The target is a bacterial glutathione S-transferase N-terminal domain-containing protein.

Target sequence: MNLILYQFPECPYCQKVLKVIEELKIDVQLKNTRTSSKDREELIALNGKTQVPCLVIDKKPMLESDDIVAWLRKNYAA

Starting antibody Fv, with heavy (HC) and light (LC) chains each numbered sequentially: VH: QVQLVQSGAEVKKPGASVKVSCKASGYTFTDYVIHWVRQAPGQGLEWMGYIFPEDGSTKYNEKFKGKATMTSDTSASTAYMELSSLRSDDTAVYYCARDKPGLIFTLAYWGQGTTVTVSS VL: DIVMTQSPSTLSASVGDRVTITCKASQSILGGLAWYQQKPGKAPKLLISDASSLESGVPSRFSGSGSGTEFTLTISSLQPDDFATYFCQQGIDLPLTFGQGTKLEIK

Co-folded model of the target and the binder:
């Protein structure tokens, strides 16, 4: 599976997801919507809004940090 | 539906403390940041800081460090803000507001406000 | 801190008028701007997020535009319910900061 996470480190909701990625050692491409206007524009094109975190799973976006955490834990249980 | 209900108005003397509560309902309390914003009489809005109830982490506007202390009680779905060493210029309406996650911090849901009056 | 400056401070208008309120940021905030409406004795109400995204339940006569350092809130045809104070807010950097407010009054 190809995983991309749109986030910025200062966002507490993003940190919730990032901690799970680190815990489960999941290979995820990180995109920073605060420091990269390109990454932010990609997120807007995908969802029509700037909400982070956003996990993209094989080109399908998932919003809401708790839904993302639940999906990661289900699919990458150690 | 999301609802934030704050504690009632307070009248305090200079040097006292006050603790304002903000009880949340209609969502999972630990999932969202709670901001505190003040509005002095006839004045604009000032962001004071936030608390993230999930881990208790806080961020304060430098202006209010040492003045305000933000806490939460997850079992009661309630956020608190304590103001210490009150002065007359602490007279204001104090709001709690729930964050809307996104690129930016946006205050989507607001409590009704708590008026704190500090007078001798 | 990012300073948000609104203009005008007070605006007198009649029902049916088109009104525009501007908000300037002291440095680029990209599209990281929200608009709030506040009536006397009430909490602020979020109208617009991300400079131009209208919140659910907000009438379509409200619109927002701009990016970088200059932003506008437009009410296309003023209604009696729209007489209030309006605040812009940048949310991209801490501390969060608000404009000083624009009071919209009946002419």
């Amino acid at each position: 599976m190809n995983l991309i996470l749109y986030q910025f480190p200062e966002c507490p909701y993003c940190q919730k997801v990032l901690k799970v990625i680190e815990e489960l050692k999941i290979d995820v491409q990180l995109k920073n919507t605060r420091t990269s206007s390109k990454d932010r524009e990609e997120l807007i094109a995908l969802n029509g809004k700037t909400q982070v975190p956003c996990l993209v799973i094989d080109k399908k976006p998932m919003l809401e940090s708790d839904d993302i955490v639940a999906w990661l834990r289900k699919n990458y249980a150690a | 539906q999301v609802q934030l209900v704050q504690s009632g108005a307070e009248v305090k003397k200079p040097g006292a403390s006050v603790k304002v509560s903000c009880k949340a309902s209609g969502y999972t309390f630990t999932d969202y940041v709670i901001h505190w914003v003040r509005q002095a009489p006839g004045q604009g809005l000032e962001w004071m800081g936030y608390i993230f109830p999930e881990d208790g982490s806080t961020k304060y506007n430098e202006k209010f460090k040492g003045k305000a202390t933000m806490t939460s009680d997850t079992s009661a779905s309630t956020a608190y803000m304590e103001l210490s060493s009150l002065r007359s210029d602490d007279t204001a309406v104090y709001y709690c507001a729930r964050d809307k996650p996104g690129l930016i911090f946006t205050l989507a849901y607001w409590g009704q406000g708590t008026t704190v009056t500090v007078s001798s | 801190d990012i300073v948000m400056t609104q203009s005008p401070s007070t605006l007198s208008a009649s029902v049916g008028d088109r009104v525009t309120i501007t908000c300037k940021a002291s440095q680029s905030i990209l599209g990281g701007l929200a608009w709030y409406q506040q009536k006397p004795g009430k909490a602020p109400k979020l109208l617009i997020s991300d400079a131009s995204s209208l919140e659910s339940g907000v009438p379509s006569r409200f619109s927002g535009s701009g990016s970088g350092t200059e932003f506008t809130l437009t009410i296309s045809s003023l209604q009696p319910d729209d007489f209030a104070t309006y605040f812009c807010q940048q949310g991209i950097d801490l501390p969060l900061t608000f404009g000083q407010g624009t009071k919209l009054e009946i002419k």

All structures and binding outcomes described here are computed predictions, not measurements.

## Variant 1: LC D50A

The swap LC D50A, in CDR-L2, brings a predicted loss of affinity. It trims an acidic side chain to a methyl group, but neither this variant nor the starting design has a reliable modelled pose, so contacts cannot explain the loss.

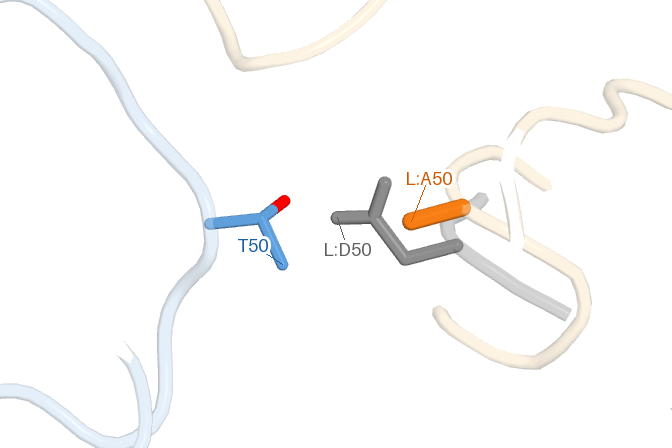
LC D50A near target Thr50, with the old side chain in gray, the new one in orange and the target in blue. Throughout, dashed lines are the polar contacts of just the one model drawn; the text counts only contacts that most of the models share.

## Variant 2: HC F52H

HC F52H, in CDR-H2, is predicted to hurt binding. A smaller, more polar ring replaces the phenyl group, but the placement of the antibody remains too uncertain to say why this matters.

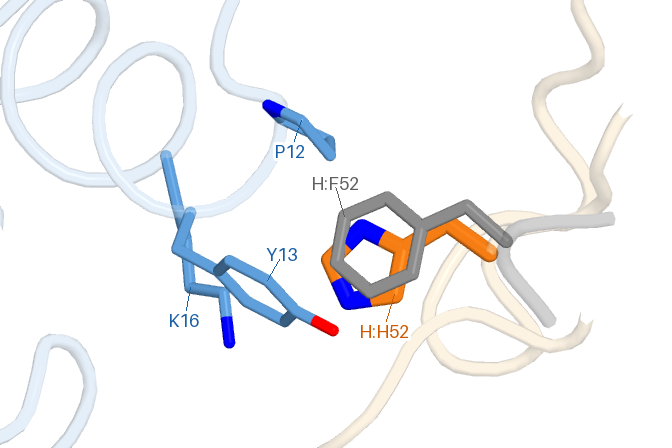
HC F52H with target Pro12, Tyr13 and Lys16.

## Variant 3: LC D50T

In predicted affinity, LC D50T is probably indistinguishable from the starting design. Threonine removes the charge but, unlike alanine, keeps a polar group. That may matter, though there is no dependable pose to check it against, and the swap is not kept.

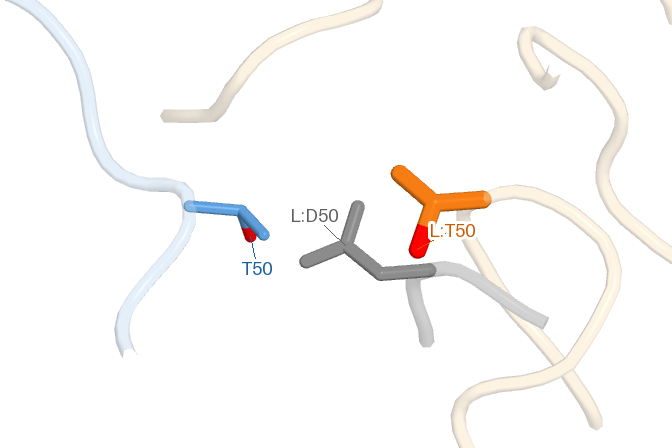
LC D50T near target Thr50.

## Variant 4: HC V33S

Carrying HC V33S in CDR-H1, the binder forms a weaker predicted interaction than the starting design. A small polar side chain replaces a branched hydrophobic one, again with no settled pose to interpret. The start remains the working design.

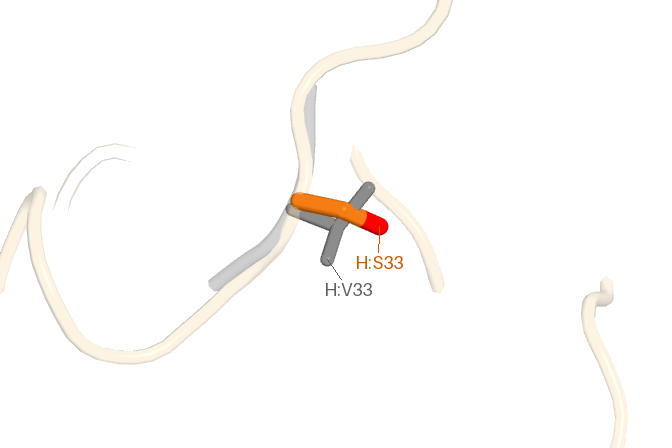
HC V33S, with the old binder laid onto the new pose and no target residue close enough to draw.

## Variant 5: LC I92H

The LC I92H variant is modelled as a stronger binder than the start, and it becomes the working design. A pose can now be read. In CDR-L3, LC His92 rests against target Arg34 and hydrogen-bonds to it through its own backbone, while its side chain bonds to the arginine's backbone. Isoleucine cannot make that side-chain bond, which may help fix the antibody in place.

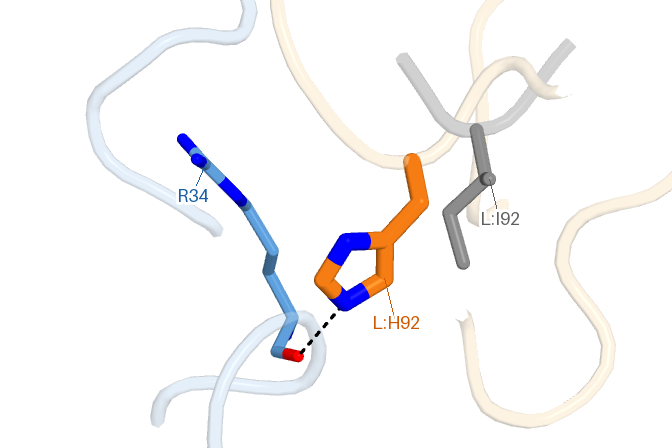
LC I92H with target Arg34.

## Variant 6: LC H92F

With LC H92F, the antibody is expected to bind more weakly than the working design. Phenylalanine keeps the packing and its own backbone bond to target Arg34, but loses the bond to the arginine's backbone. Elsewhere, HC Tyr50, HC Phe105 and LC Asp93 lose their packing against target Pro12, Phe8 and Arg34, respectively. A ring alone seems insufficient here.

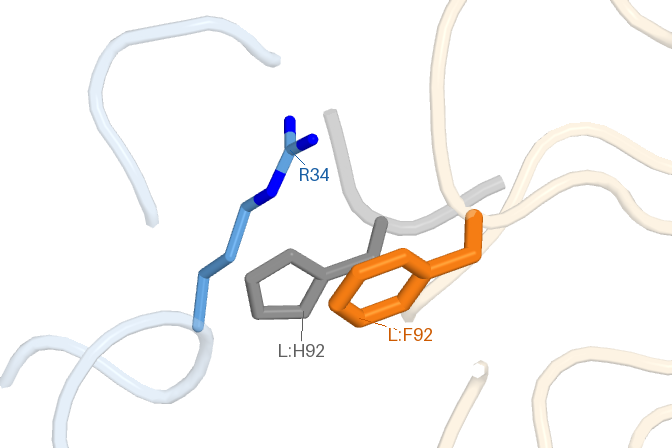
LC H92F with target Arg34.

## Variant 7: LC H92L

For LC H92L, the prediction is a loss of affinity. Leucine also lies against target Arg34 without a side-chain hydrogen bond, and HC Phe105 again loses its contact with target Phe8. All three nonpolar residues seen at this position fall behind histidine, which points to its polar ring as the useful feature.

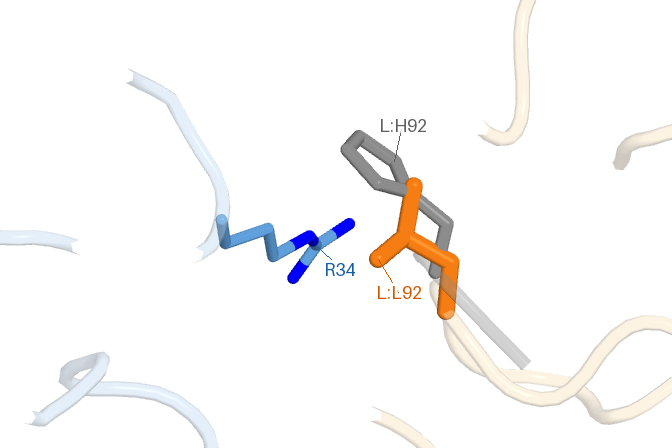
LC H92L with target Arg34.

## Variant 8: LC G32D

LC G32D, in CDR-L1, is predicted to help binding greatly, and it joins the working design. Glycine makes no lasting contact with the target, whereas aspartate lies against target Arg34 and forms salt bridges with both Arg34 and Arg40. Pairing one carboxylate with two positive side chains probably accounts for much of the gain.

The heavy chain also resettles. HC Ile104 gains packing against target Cys11, Pro12 and Tyr13, while HC Val33, Pro101 and Leu103 give up contacts with target Pro12, Tyr13 and Thr33, respectively.

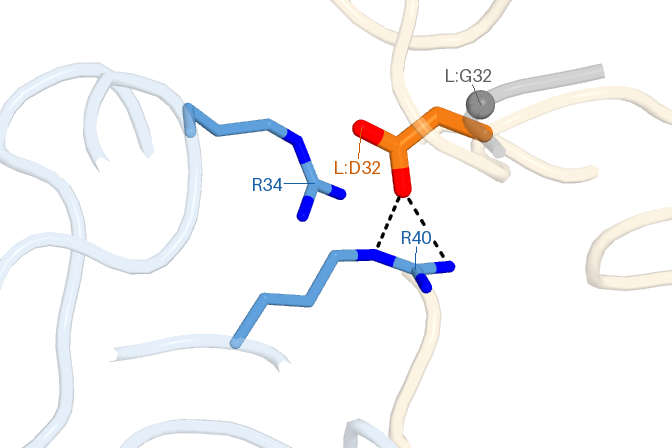
LC G32D with target Arg34 and Arg40.

## Variant 9: HC F105H

HC F105H, in CDR-H3, is computed to bind far more loosely than the working design. Phenylalanine sits against target Phe8, which histidine only grazes. HC Tyr50 loses its packing with target Pro12, and target Arg34 loses both the packing of LC Asp32 and a backbone hydrogen bond from LC Gly91.

A new backbone bond between HC Gly102 and target Val52 does not compensate, nor does packing between HC Leu103 and target Thr50. The hydrophobic ring appears to support the wider interface.

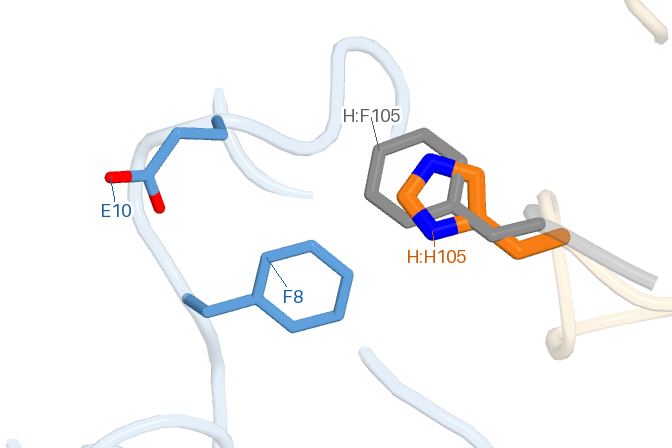
HC F105H with target Phe8 and Glu10.

## Variant 10: LC D32N

Carrying LC D32N, the binder makes a weaker modelled interaction than the working design. Asparagine offers a hydrogen bond to target Arg40 in place of the salt bridges and the packing against target Arg34. Because the two side chains are similar in size, the comparison suggests that the charge itself matters.

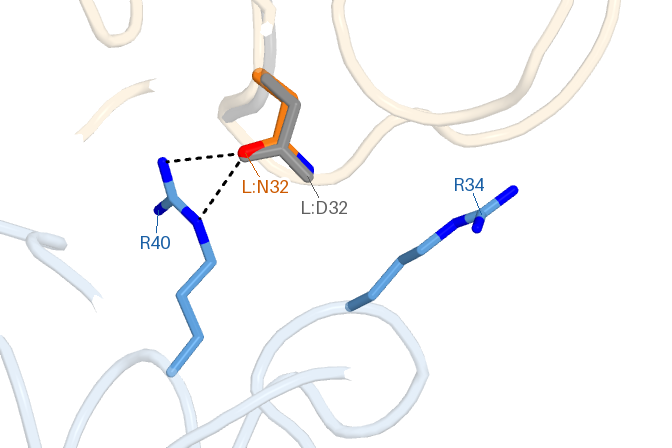
LC D32N with target Arg34 and Arg40.

## Variant 11: HC I104V

Built from the working design, the HC I104V variant is the stronger predicted binder and takes its place. Valine is one carbon smaller, yet this CDR-H3 residue still meets target Cys11, Pro12 and Tyr13. The backbone bond from LC His92 to target Arg34 is regained, while LC Asp93 comes close to the like-charged target Glu10. The local contacts do not explain the gain, though a smaller side chain may let the antibody seat better.

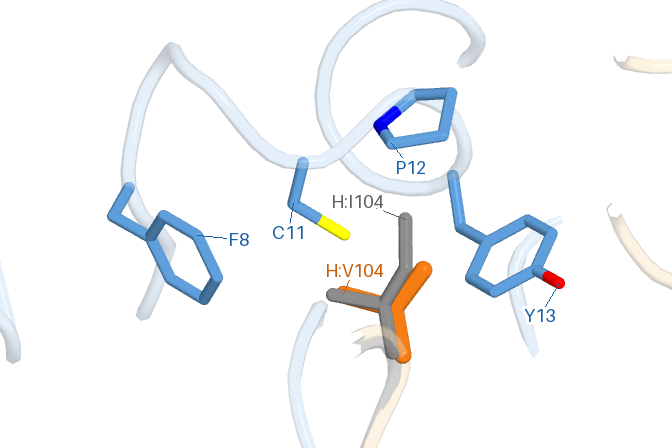
HC I104V with target Phe8, Cys11, Pro12 and Tyr13.

## Variant 12: LC D50R

With LC D50R, the antibody is expected to be a weaker binder. In the working design, LC Asp50 forms a salt bridge with target Arg40 and both touches and hydrogen-bonds to target Thr50. Arginine merely brushes target Lys49 and Thr50, plausibly because it is long and positive in an already basic region.

The neighbouring loop suffers too: LC Leu30 and Asp32 lose packing with target Ser37 and Arg34, respectively, and LC Gly31 loses its backbone bond to target Arg40. A new salt bridge from LC Asp93 to target Arg34 does not make up the difference.

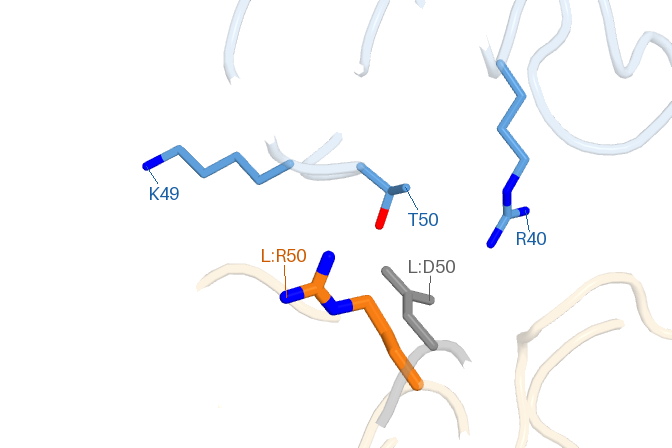
LC D50R with target Arg40, Lys49 and Thr50.

## Variant 13: HC L103W

The computed outcome of HC L103W, in CDR-H3, is lower affinity. Leucine hardly reaches target Thr50, whereas tryptophan hydrogen-bonds to it and lies against target Lys49 and Gln51. However, LC His92 loses its backbone bond to target Arg34. The bulky ring may gain its local contacts at the expense of the fit elsewhere.

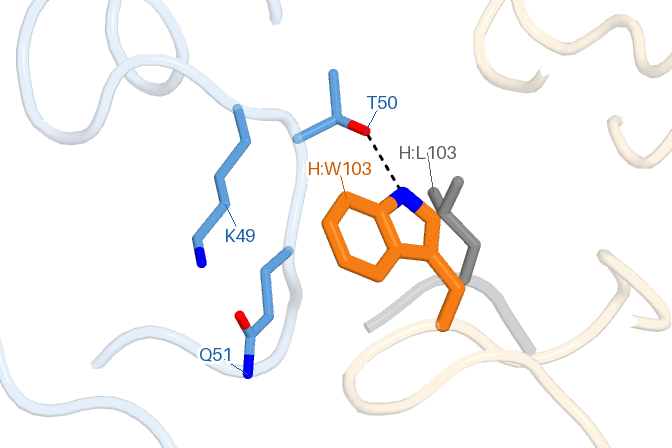
HC L103W with target Lys49, Thr50 and Gln51.

## Variant 14: HC V33S

HC V33S, now made in the current working design, is predicted to hurt binding severely. Valine both packs against target Tyr13 and hydrogen-bonds to it through the backbone. Serine retains only the bond, so the loss of nonpolar contact with the tyrosine is the likely cause.

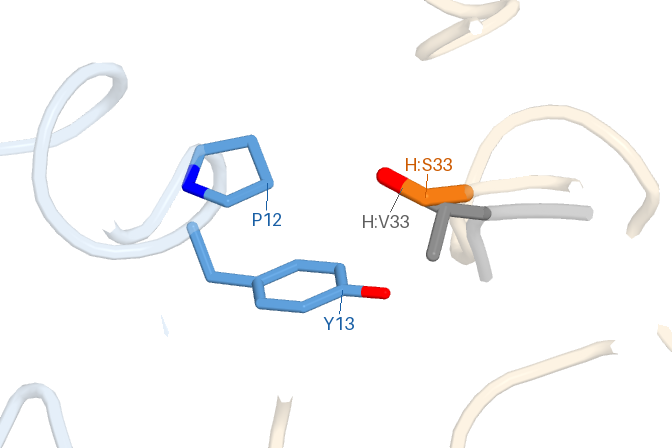
HC V33S with target Pro12 and Tyr13.

## Variant 15: HC V104L

HC V104L gives a far looser predicted complex than the working design. Leucine keeps the contacts with target Cys11, Pro12 and Tyr13 and adds Phe8, but the backbone bond from LC His92 to target Arg34 disappears. Valine outperforms both leucine and isoleucine, which suggests that extra bulk here disturbs the seating of the light chain.

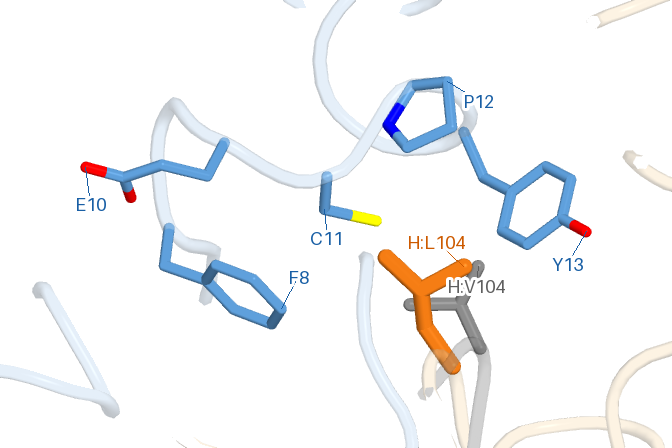
HC V104L with target Phe8, Glu10, Cys11, Pro12 and Tyr13.

## What the target asks of a binder

The best design of the series is variant 11, which carries LC G32D/I92H and HC I104V. Its interface is confidently modelled, and it is predicted to bind far better than the start.

Final sequence: VH: QVQLVQSGAEVKKPGASVKVSCKASGYTFTDYVIHWVRQAPGQGLEWMGYIFPEDGSTKYNEKFKGKATMTSDTSASTAYMELSSLRSDDTAVYYCARDKPGLVFTLAYWGQGTTVTVSS VL: DIVMTQSPSTLSASVGDRVTITCKASQSILGDLAWYQQKPGKAPKLLISDASSLESGVPSRFSGSGSGTEFTLTISSLQPDDFATYFCQQGHDLPLTFGQGTKLEIK

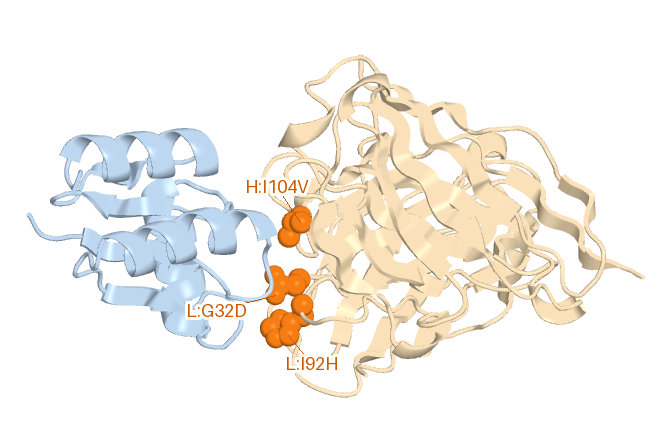
The final complex, with the target in pale blue, the binder in pale orange and the side chains that differ from the start as orange spheres.

Facing target Arg34 and Arg40, the predictions favor acidic side chains at LC 32 and LC 50, with a histidine at LC 92 to hydrogen-bond to the target backbone. Along the target stretch from Phe8 to Tyr13, they favor closely fitted hydrophobic groups: phenylalanine at HC 105 and compact valines at HC 33 and HC 104. HC Tyr50 and Phe52 add aromatic packing around target Pro12, HC Asp99 hydrogen-bonds to target Tyr13, and HC Glu54 forms a salt bridge with target Lys16, although of these four only Phe52 is tested.

The predictions disfavor a neutral residue at LC 32, alanine or a positive charge at LC 50, and a nonpolar side chain at LC 92. They also disfavor polar replacements at HC 33, 52 and 105, and added bulk at HC 103 or 104, even when the larger side chain touches more of the target.